The binder covers a surface of loops and strands, bordered by helices, where aromatic and aliphatic side chains lie beside polar and charged ones. The target is phosphoribosyl-AMP cyclohydrolase from Alphaproteobacteria, possibly just one domain of it, and the design is a helical minibinder of 69 residues.

Target sequence: MNKKSNLRPITEEEVLSIQRDWADSIISIGKIFLNKGNYKLEAEKTLNKLYAFDISNVLFKPTFASQNQFRNNFKDALSYFIGGDIKEDNGFAIKPWSKIRFGENKIIISNDTAIAMGNYYFTSEQDKKNETKVEYTFGYIRDINGNLRINLHHSSIPHSGH

Starting binder: QKSAIEKLLNPEYKERFLKYAREHLDEEKVEKIRELLEKMAGGNKEEQQRYFFELMMVAGVLLYEFVNQ

Folding the sequences together gives this model.
């Protein structure tokens, strides 16, 4: 019965796997964009696969959302990743990125939920020699099939300590 | 060879990018780009990378197009 699979404890390996899937998906959207393919469909598939918009509330504050800071529904999150209805959005996924590397993280697992916090590092197609350090917090829950979905995502640039 | 940051630290290259930006973006975005380039020029390596990240967000794909011709 699917309820038993949804209650099983989340593992660290599952968290690392969805982090890799997230990174690969963002890079894929950008590659499809450069190849003049249907990157919008890829972004929609990414959100449907990795975020919990269809099954719960999702709390999302992405790094560069400043005026409409919170993107707590599918449409607003999509606009952040590829541009669209929200004026400030230039499409985070279509910069594009050549590499996204997750650093060490700390993970709190509470049965069928998890929270992870750490750094991820972005390498652009424009500047492949350098990485930009960014802070993340992700929250995860299980969907009906037992797969992890993101229900919390906060991302920020580290505070400049001058 | 040279990274995009190293290229944008060159004043001649920076001005060519600003000219390109003025042809495609509104004045508010162009002014923000100019400000970020000045901060990059005055920053250490970590600061340059952070301002470049912000520059990519303001310029969008325009920066990718310029760097790659």
């Amino acid at each position: 019965m699917n309820k038993k699979s949804n209650l099983r404890p989340i593992t660290e390996e599952e968290v690392l796997s969805i982090q890799r899937d997230w990174a690969d998906s963002i890079i894929s959207i950008g590659k499809i964009f450069l190849n003049k393919g249907n990157y919008k469909l890829e972004a929609e598939k990414t959100l449907n696969k990795l975020y919990a918009f269809d099954i719960s509330n999702v709390l999302f504050k992405p790094t560069f959302a400043s005026q409409n800071q919170f993107r707590n529904n599918f449409k607003d999150a999509l606009s952040y990743f590829i541009g669209g209805d929200i004026k400030e959005d230039n499409g985070f996924a279509i910069k594009p990125w050549s590499k996204i590397r997750f650093g060490e993280n700390k993970i709190i697992i509470s049965n069928d939920t998890a929270i992870a916090m750490g750094n991820y590092y972005f390498t652009s197609e424009q500047d492949k020699k350098n990485e930009t350090k960014v802070e993340y917090t992700f929250g995860y829950i299980r969907d009906i099939n037992g797969n992890l979905r993101i229900n919390l995502h906060h991302s920020s640039i580290p505070h400049s300590g001058h | 060879q040279k990274s995009a940051i190293e290229k944008l630290l060159n004043p001649e290259y920076k001005e060519r990018f600003l000219k390109y930006a003025r042809e495609h973006l509104d004045e508010e975005k162009v002014e923000k780009i100019r400000e970020l380039l000045e901060k990059m020029a005055g920053g250490n390596k970590e600061e340059q990378q952070r301002y470049f990240f912000e520059l990519m967000m303001v310029a969008g794909v325009l920066l990718y197009e310029f760097v790659n011709q």

All structures and binding effects here are computed rather than measured, and may be mistaken. Every mutation is in the binder, and each trial is built on and compared with the best design so far, the incumbent.

Trial 1. Binder R50 lies against target I157, F52 against target D127, M56 against target W97 and S124, and V61 against target F33. Give a verdict on R50->T + F52->K + M56->E + V61->W: tighter, looser, or the same binding?

Result: Looser, by prediction, so the starting design remains the incumbent. The variant cannot be placed reliably on the target. Putting charges at two hydrophobic contacts may be costly, but no single mutation can be blamed.

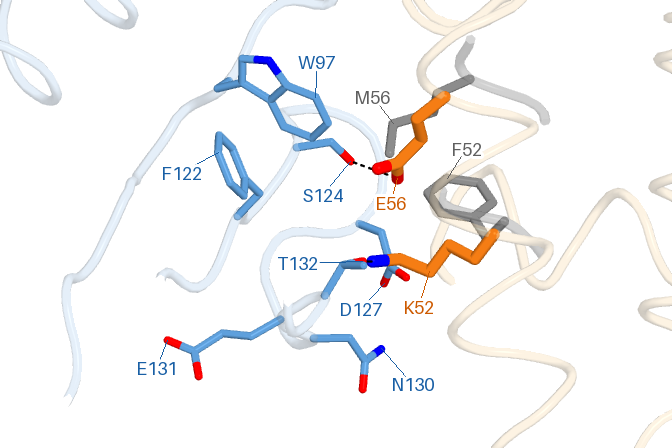
M56->E and F52->K near target W97, S124 and D127, with old side chains gray, new ones orange and target residues blue. Here and below, any dashes link polar atoms that lie close in one sampled model; the description keeps to bonds found in a majority of the models.

Trial 2. Binder F53, in helix 4, sits among target F64, W97, F122, T132, V134 and I157. Is F53->K likely to strengthen binding?

Result: No, it is predicted to weaken it greatly, and the incumbent stays. No dependable binding arrangement emerges. Lysine probably leaves this largely hydrophobic pocket poorly filled while burying a charge.

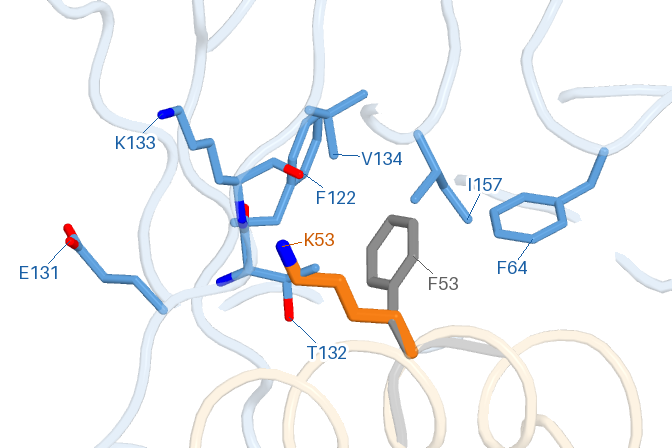
F53->K, laid onto the earlier design's pose, among target F64, F122, V134 and I157.

Trial 3. Binder Y64, in helix 5, rests on target L34, P96, E125 and Q126. Does Y64->N improve binding to the target?

Result: No, predicted binding is worse, and Y64 is retained. Asparagine reaches only target Q126. Binder M56 gains target K95 and Q126, while binder M57 loses target W97. The short amide probably cannot cover the surface that the ring spans.

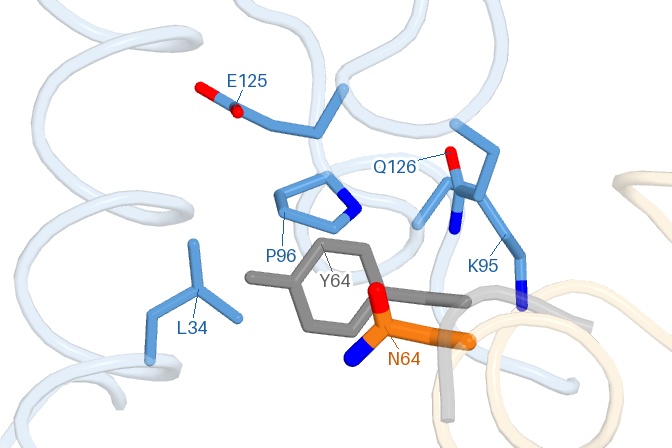
Y64->N beside target L34, P96, E125 and Q126.

Trial 4. Binder M57, in helix 4, contacts target F64, F92, K95 and W97, with a backbone hydrogen bond to N90. Does binding survive M57->S intact?

Result: Yes, and it is predicted to improve, making this the incumbent. Serine keeps target F64 and N90 and adds a backbone hydrogen bond to K95. Binder S3 and I5 now engage target N130, while binder Q49 trades that contact for a backbone hydrogen bond to target T132. Methionine may fit awkwardly, so that replacing it lets the binder settle.

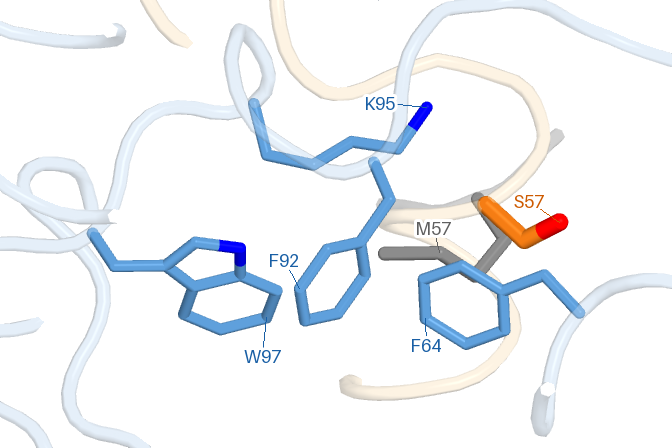
M57->S near target F64, F92, K95 and W97.

Trial 5. Binder Y20, in helix 2, and V67, in helix 5, have no lasting contact with the target. What would you expect from Y20->F + V67->M?

Result: Expect weaker binding, likely; the pair is dropped. Binder M67 and A4 reach target Q126, but binder S3 and I5 lose target N130, and I5 loses its backbone hydrogen bond to target D127. A loosened binder N-terminus may outweigh the gains.

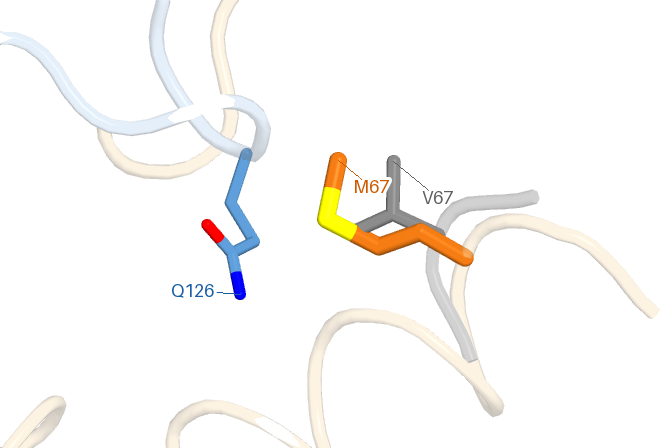
V67->M next to target Q126.

Trial 6. Near the N-terminus, binder S3 touches target K129 and hydrogen-bonds to N130, while binder A4 touches target D127. Is binding tighter, looser, or the same with S3->N + A4->E?

Result: Looser, as modelled, so neither is kept. Both new residues contact target D127, E4 with a backbone hydrogen bond, and N3 still touches target K129. However, the bond to target N130 disappears, as does binder Q49's to target T132. Small side chains may suit this loop better.

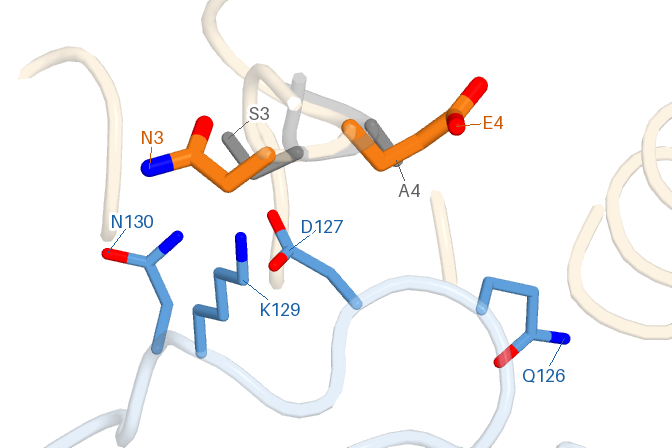
S3->N and A4->E along target D127, K129 and N130.

Trial 7. Binder K2, in the opening loop, only grazes target K129, and binder L63, in helix 5, leans on target Q126. Does K2->R + L63->M improve binding?

Result: No, it makes predicted binding worse, and the incumbent stands. Both replacements keep the same partners, so the contacts do not explain the loss.

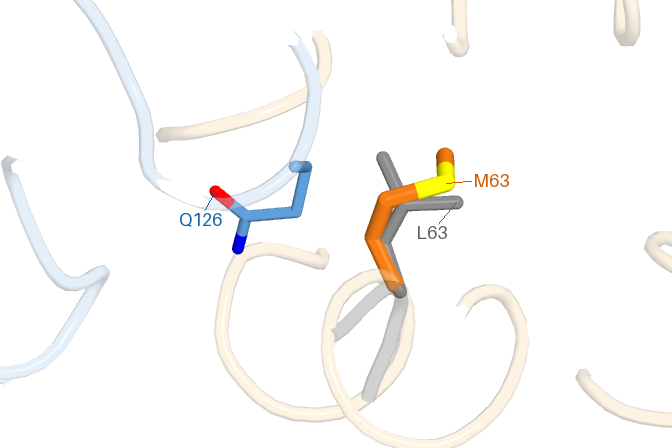
L63->M beside target Q126.

Trial 8. Binder F52, in helix 4, lies against target D127. Does binding survive F52->R intact?

Result: No, it weakens sharply in the prediction, and F52 stays. The variant has no trustworthy placement. Although arginine can pair with aspartate, this site may need a compact ring more than a long, flexible cation.

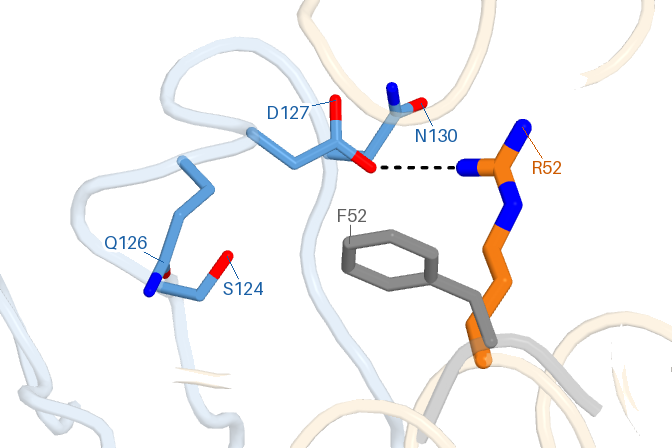
F52->R near target S124, D127 and N130.

Trial 9. Binder S57 touches target F64 and makes backbone hydrogen bonds to N90 and K95. What would you expect if S57->A were applied?

Result: Expect roughly unchanged binding; the incumbent keeps serine. Alanine preserves all these contacts, suggesting that the serine hydroxyl contributes little.

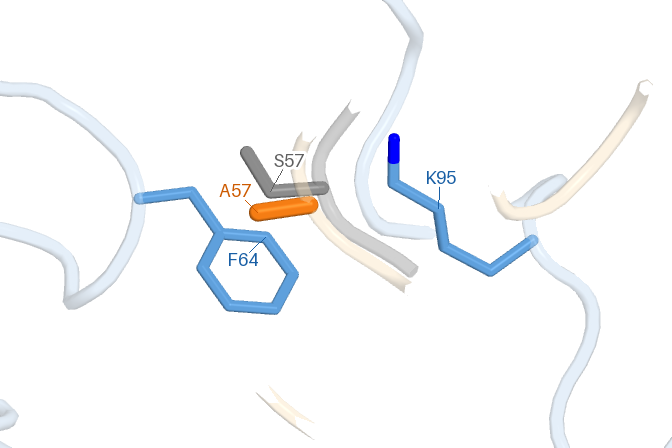
S57->A near target F64 and K95.

Trial 10. Binder S57 still rests on target F64, bonded through the backbone to N90 and K95. What would you expect from the much larger side chain of S57->Y?

Result: Expect stronger binding, probably, and Y57 joins the incumbent. Tyrosine meets target F64, Y80, N90 and F92, hydrogen-bonds to the N90 backbone and retains the backbone bond to K95. Binder F53 gains target F92 and binder E54 gains target F64, though binder M56 loses target K95. A flat ring plausibly suits these aromatic neighbours, so methionine's drawback was probably shape or flexibility rather than size.

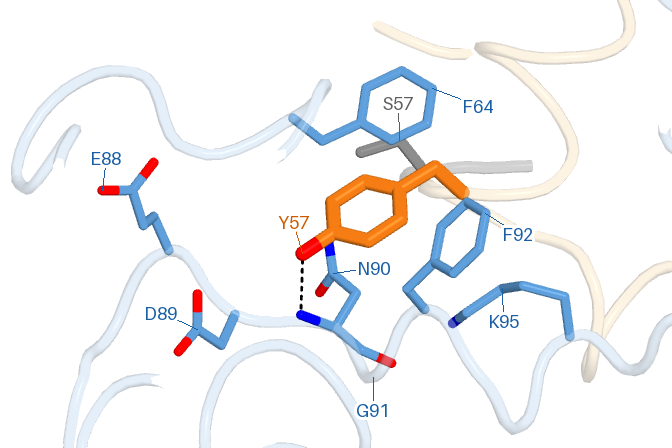
S57->Y among target F64, N90, F92 and K95.

Trial 11. Binder V67 still has no steady partner on the target. Give a verdict on V67->M alone: tighter, looser, or the same?

Result: About the same, by prediction, and it is not adopted. Methionine reaches target Q126, while binder E54 loses target F64. This points toward Y20->F as the liability in trial 5, although the incumbent has since changed.

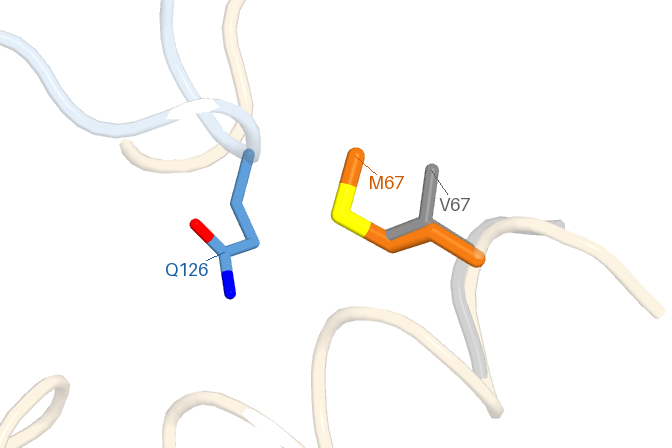
V67->M alongside target Q126.

Trial 12. The ring of binder F52 remains against target D127. Is F52->H likely to strengthen binding?

Result: No, it is predicted to weaken it, so F52 remains. Histidine still touches target D127, but binder A4 and I5 lose their backbone hydrogen bonds to that residue, and I5 leaves target N130. The more polar ring may disturb how the N-terminus meets this loop.

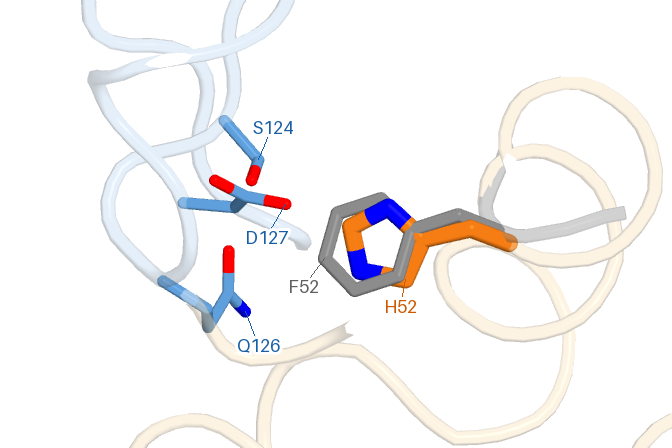
F52->H near target S124, Q126 and D127.

Trial 13. Binder F53 fills the pocket of target F64, F92, W97, F122, T132, V134 and I157, and binder Y57 engages target F64, Y80, N90, F92 and K95. Does F53->L + Y57->D improve binding?

Result: No, computed binding is far worse, and both are discarded. Leucine keeps only target F64, W97 and I157. Aspartate forms a salt bridge with target K95 but gives up Y80 and F92. Binder I5, Q49 and E54 also lose contacts, while M56 and V67 gain some. The new charge pair apparently cannot repay the lost aromatic packing.

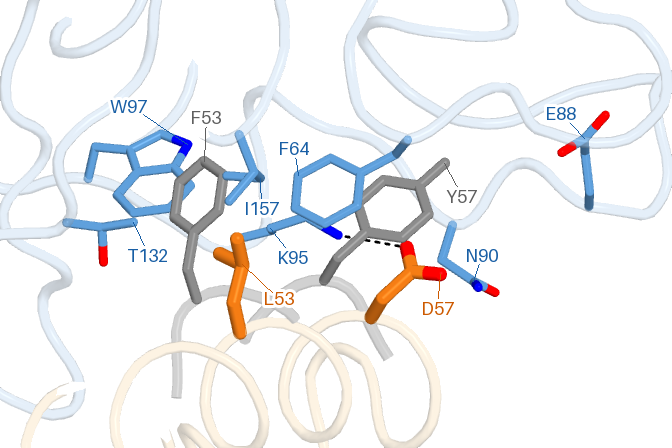
F53->L and Y57->D near target F64, N90, K95, W97 and I157.

Trial 14. In helix 4, binder Q49 makes a backbone hydrogen bond to target T132, and binder R50 touches target I157 and S160. Binder N10, in a loop, and V67 lack steady target contacts. Does binding survive N10->E + Q49->K + R50->I + V67->M intact?

Result: Yes, and predicted binding improves; all four enter the incumbent. K49 keeps the bond to target T132, I50 rests on target I157, M67 reaches target Q126, and E10 finds no regular partner. Isoleucine may suit its hydrophobic neighbour better than arginine does, but the credit belongs to the group.

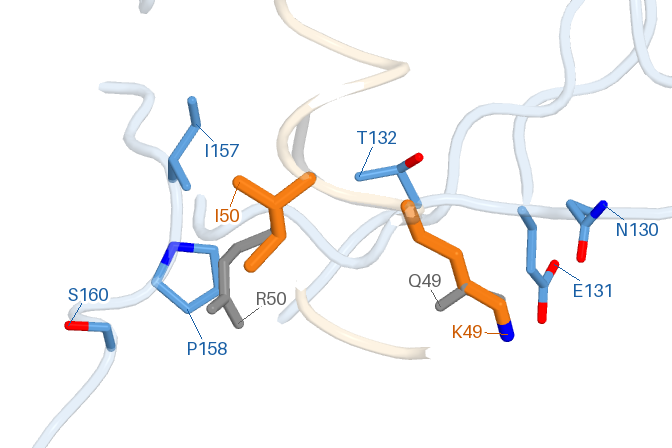
Q49->K and R50->I near target N130, T132, I157 and S160.

Trial 15. Binder S3 contacts target K129 and N130, and binder G60, in helix 5, makes a backbone hydrogen bond to target Q126. What would you expect from S3->R + G60->H?

Result: Expect much weaker binding; the incumbent is unchanged. No convincing complex is obtained. Histidine may crowd a close approach that glycine allows, and arginine may disrupt the loop contact, but their effects are not separated.

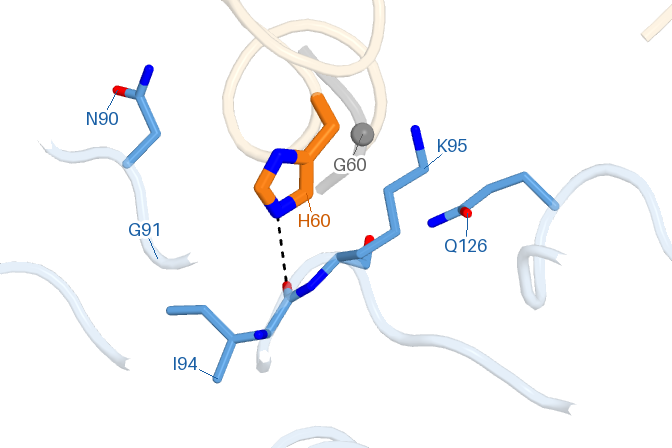
G60->H near target I94, K95 and Q126.

Trial 16. Binder F53 still occupies the pocket that includes target F64, W97, F122 and V134. Is binding tighter, looser, or the same with F53->L alone?

Result: Far looser, as predicted, and F53 stays. The variant's position on the target is uncertain. Since both leucine and lysine fare badly, the pocket seems to need the ring's size and shape as well as its hydrophobicity.

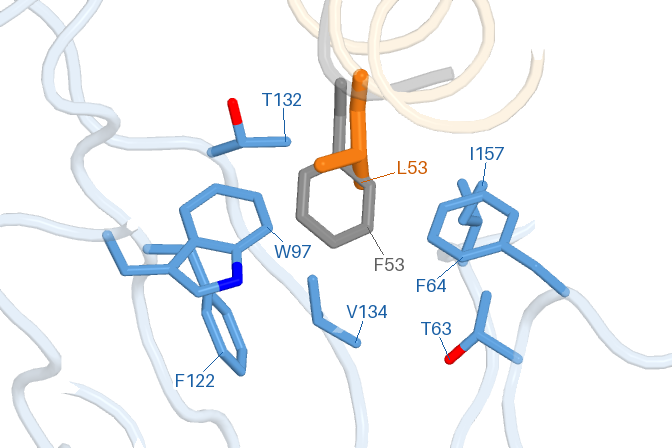
F53->L among target F64, W97, F122, V134 and I157.

Trial 17. Binder G42, in helix 3, makes no persistent target contact. Is G42->K likely to strengthen binding?

Result: No, it is predicted to be about neutral, and it is not kept. Lysine also finds no partner, probably because the site lies away from the interface.

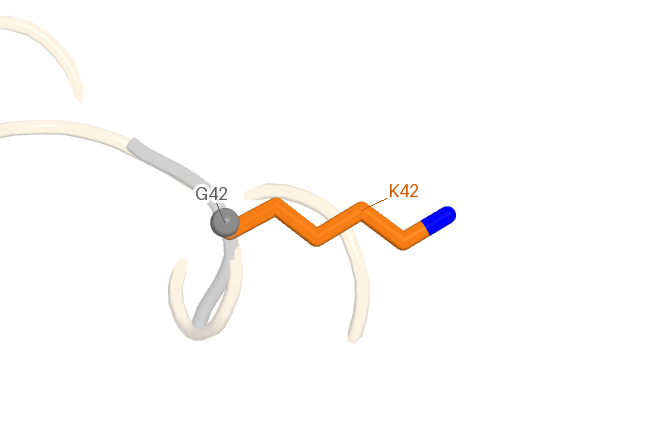
G42->K, with no target residue close enough to draw.

Trial 18. Binder Q1 makes a backbone hydrogen bond to target K129, and binder F52 lies against target D127. Does Q1->G + F52->H improve binding to the target?

Result: Yes, in the prediction, and this becomes the incumbent. Glycine retains the bond to target K129. Histidine keeps target D127 and adds a hydrogen bond to S124, while binder E47 gains one to target H162. Because F52->H alone was unfavorable in trial 12, its value may depend on G1 or on the mutations from trial 14; Q1->G could also supply the gain itself.

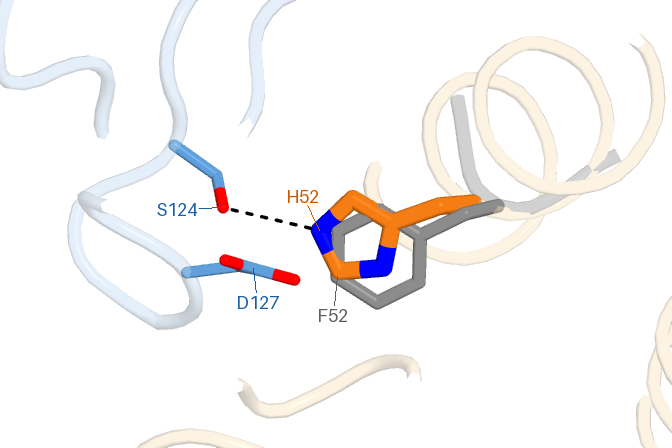
F52->H beside target S124 and D127.

The design from trial 18 is the best overall. It carries Q1->G + N10->E + Q49->K + R50->I + F52->H + M57->Y + V67->M and is predicted to bind far better than the start, with a confidently modelled interface.

Final binder: GKSAIEKLLEPEYKERFLKYAREHLDEEKVEKIRELLEKMAGGNKEEQKIYHFELMYVAGVLLYEFMNQ

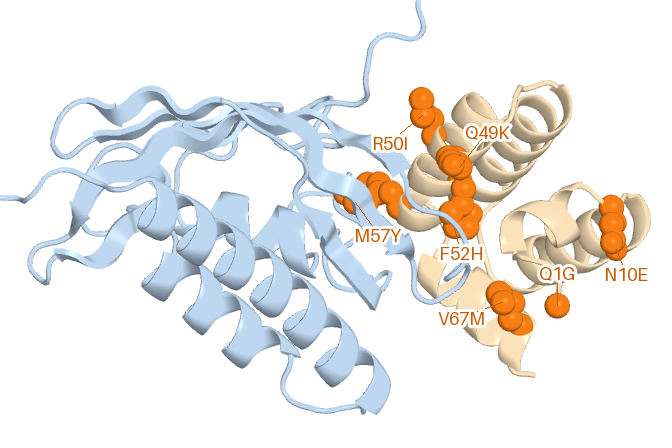
The final complex, with the target pale blue, the binder pale orange and side chains that differ from the start as orange spheres.

The predictions favor an interface built around binder helix 4. Its clearest requirement is phenylalanine at 53, in the pocket around target F64, W97, F122 and V134. Tyrosine does best at binder position 57, against target F64, N90 and F92, while serine and alanine rank between it and methionine. Position 52 favors a ring against target D127: phenylalanine, or histidine in the final combination. That combination also puts isoleucine at 50 against target I157.

Around this core, the predictions favor keeping binder Y64 across target L34, E125 and Q126. Less certainly, since they were only changed in pairs, they favor the small binder residues S3, A4 and G60 along the target loop from Q126 to N130. They argue against leucine or lysine at binder position 53, arginine at 52, a short amide at 64, and changes that cost the N-terminus its hydrogen bonds to that loop.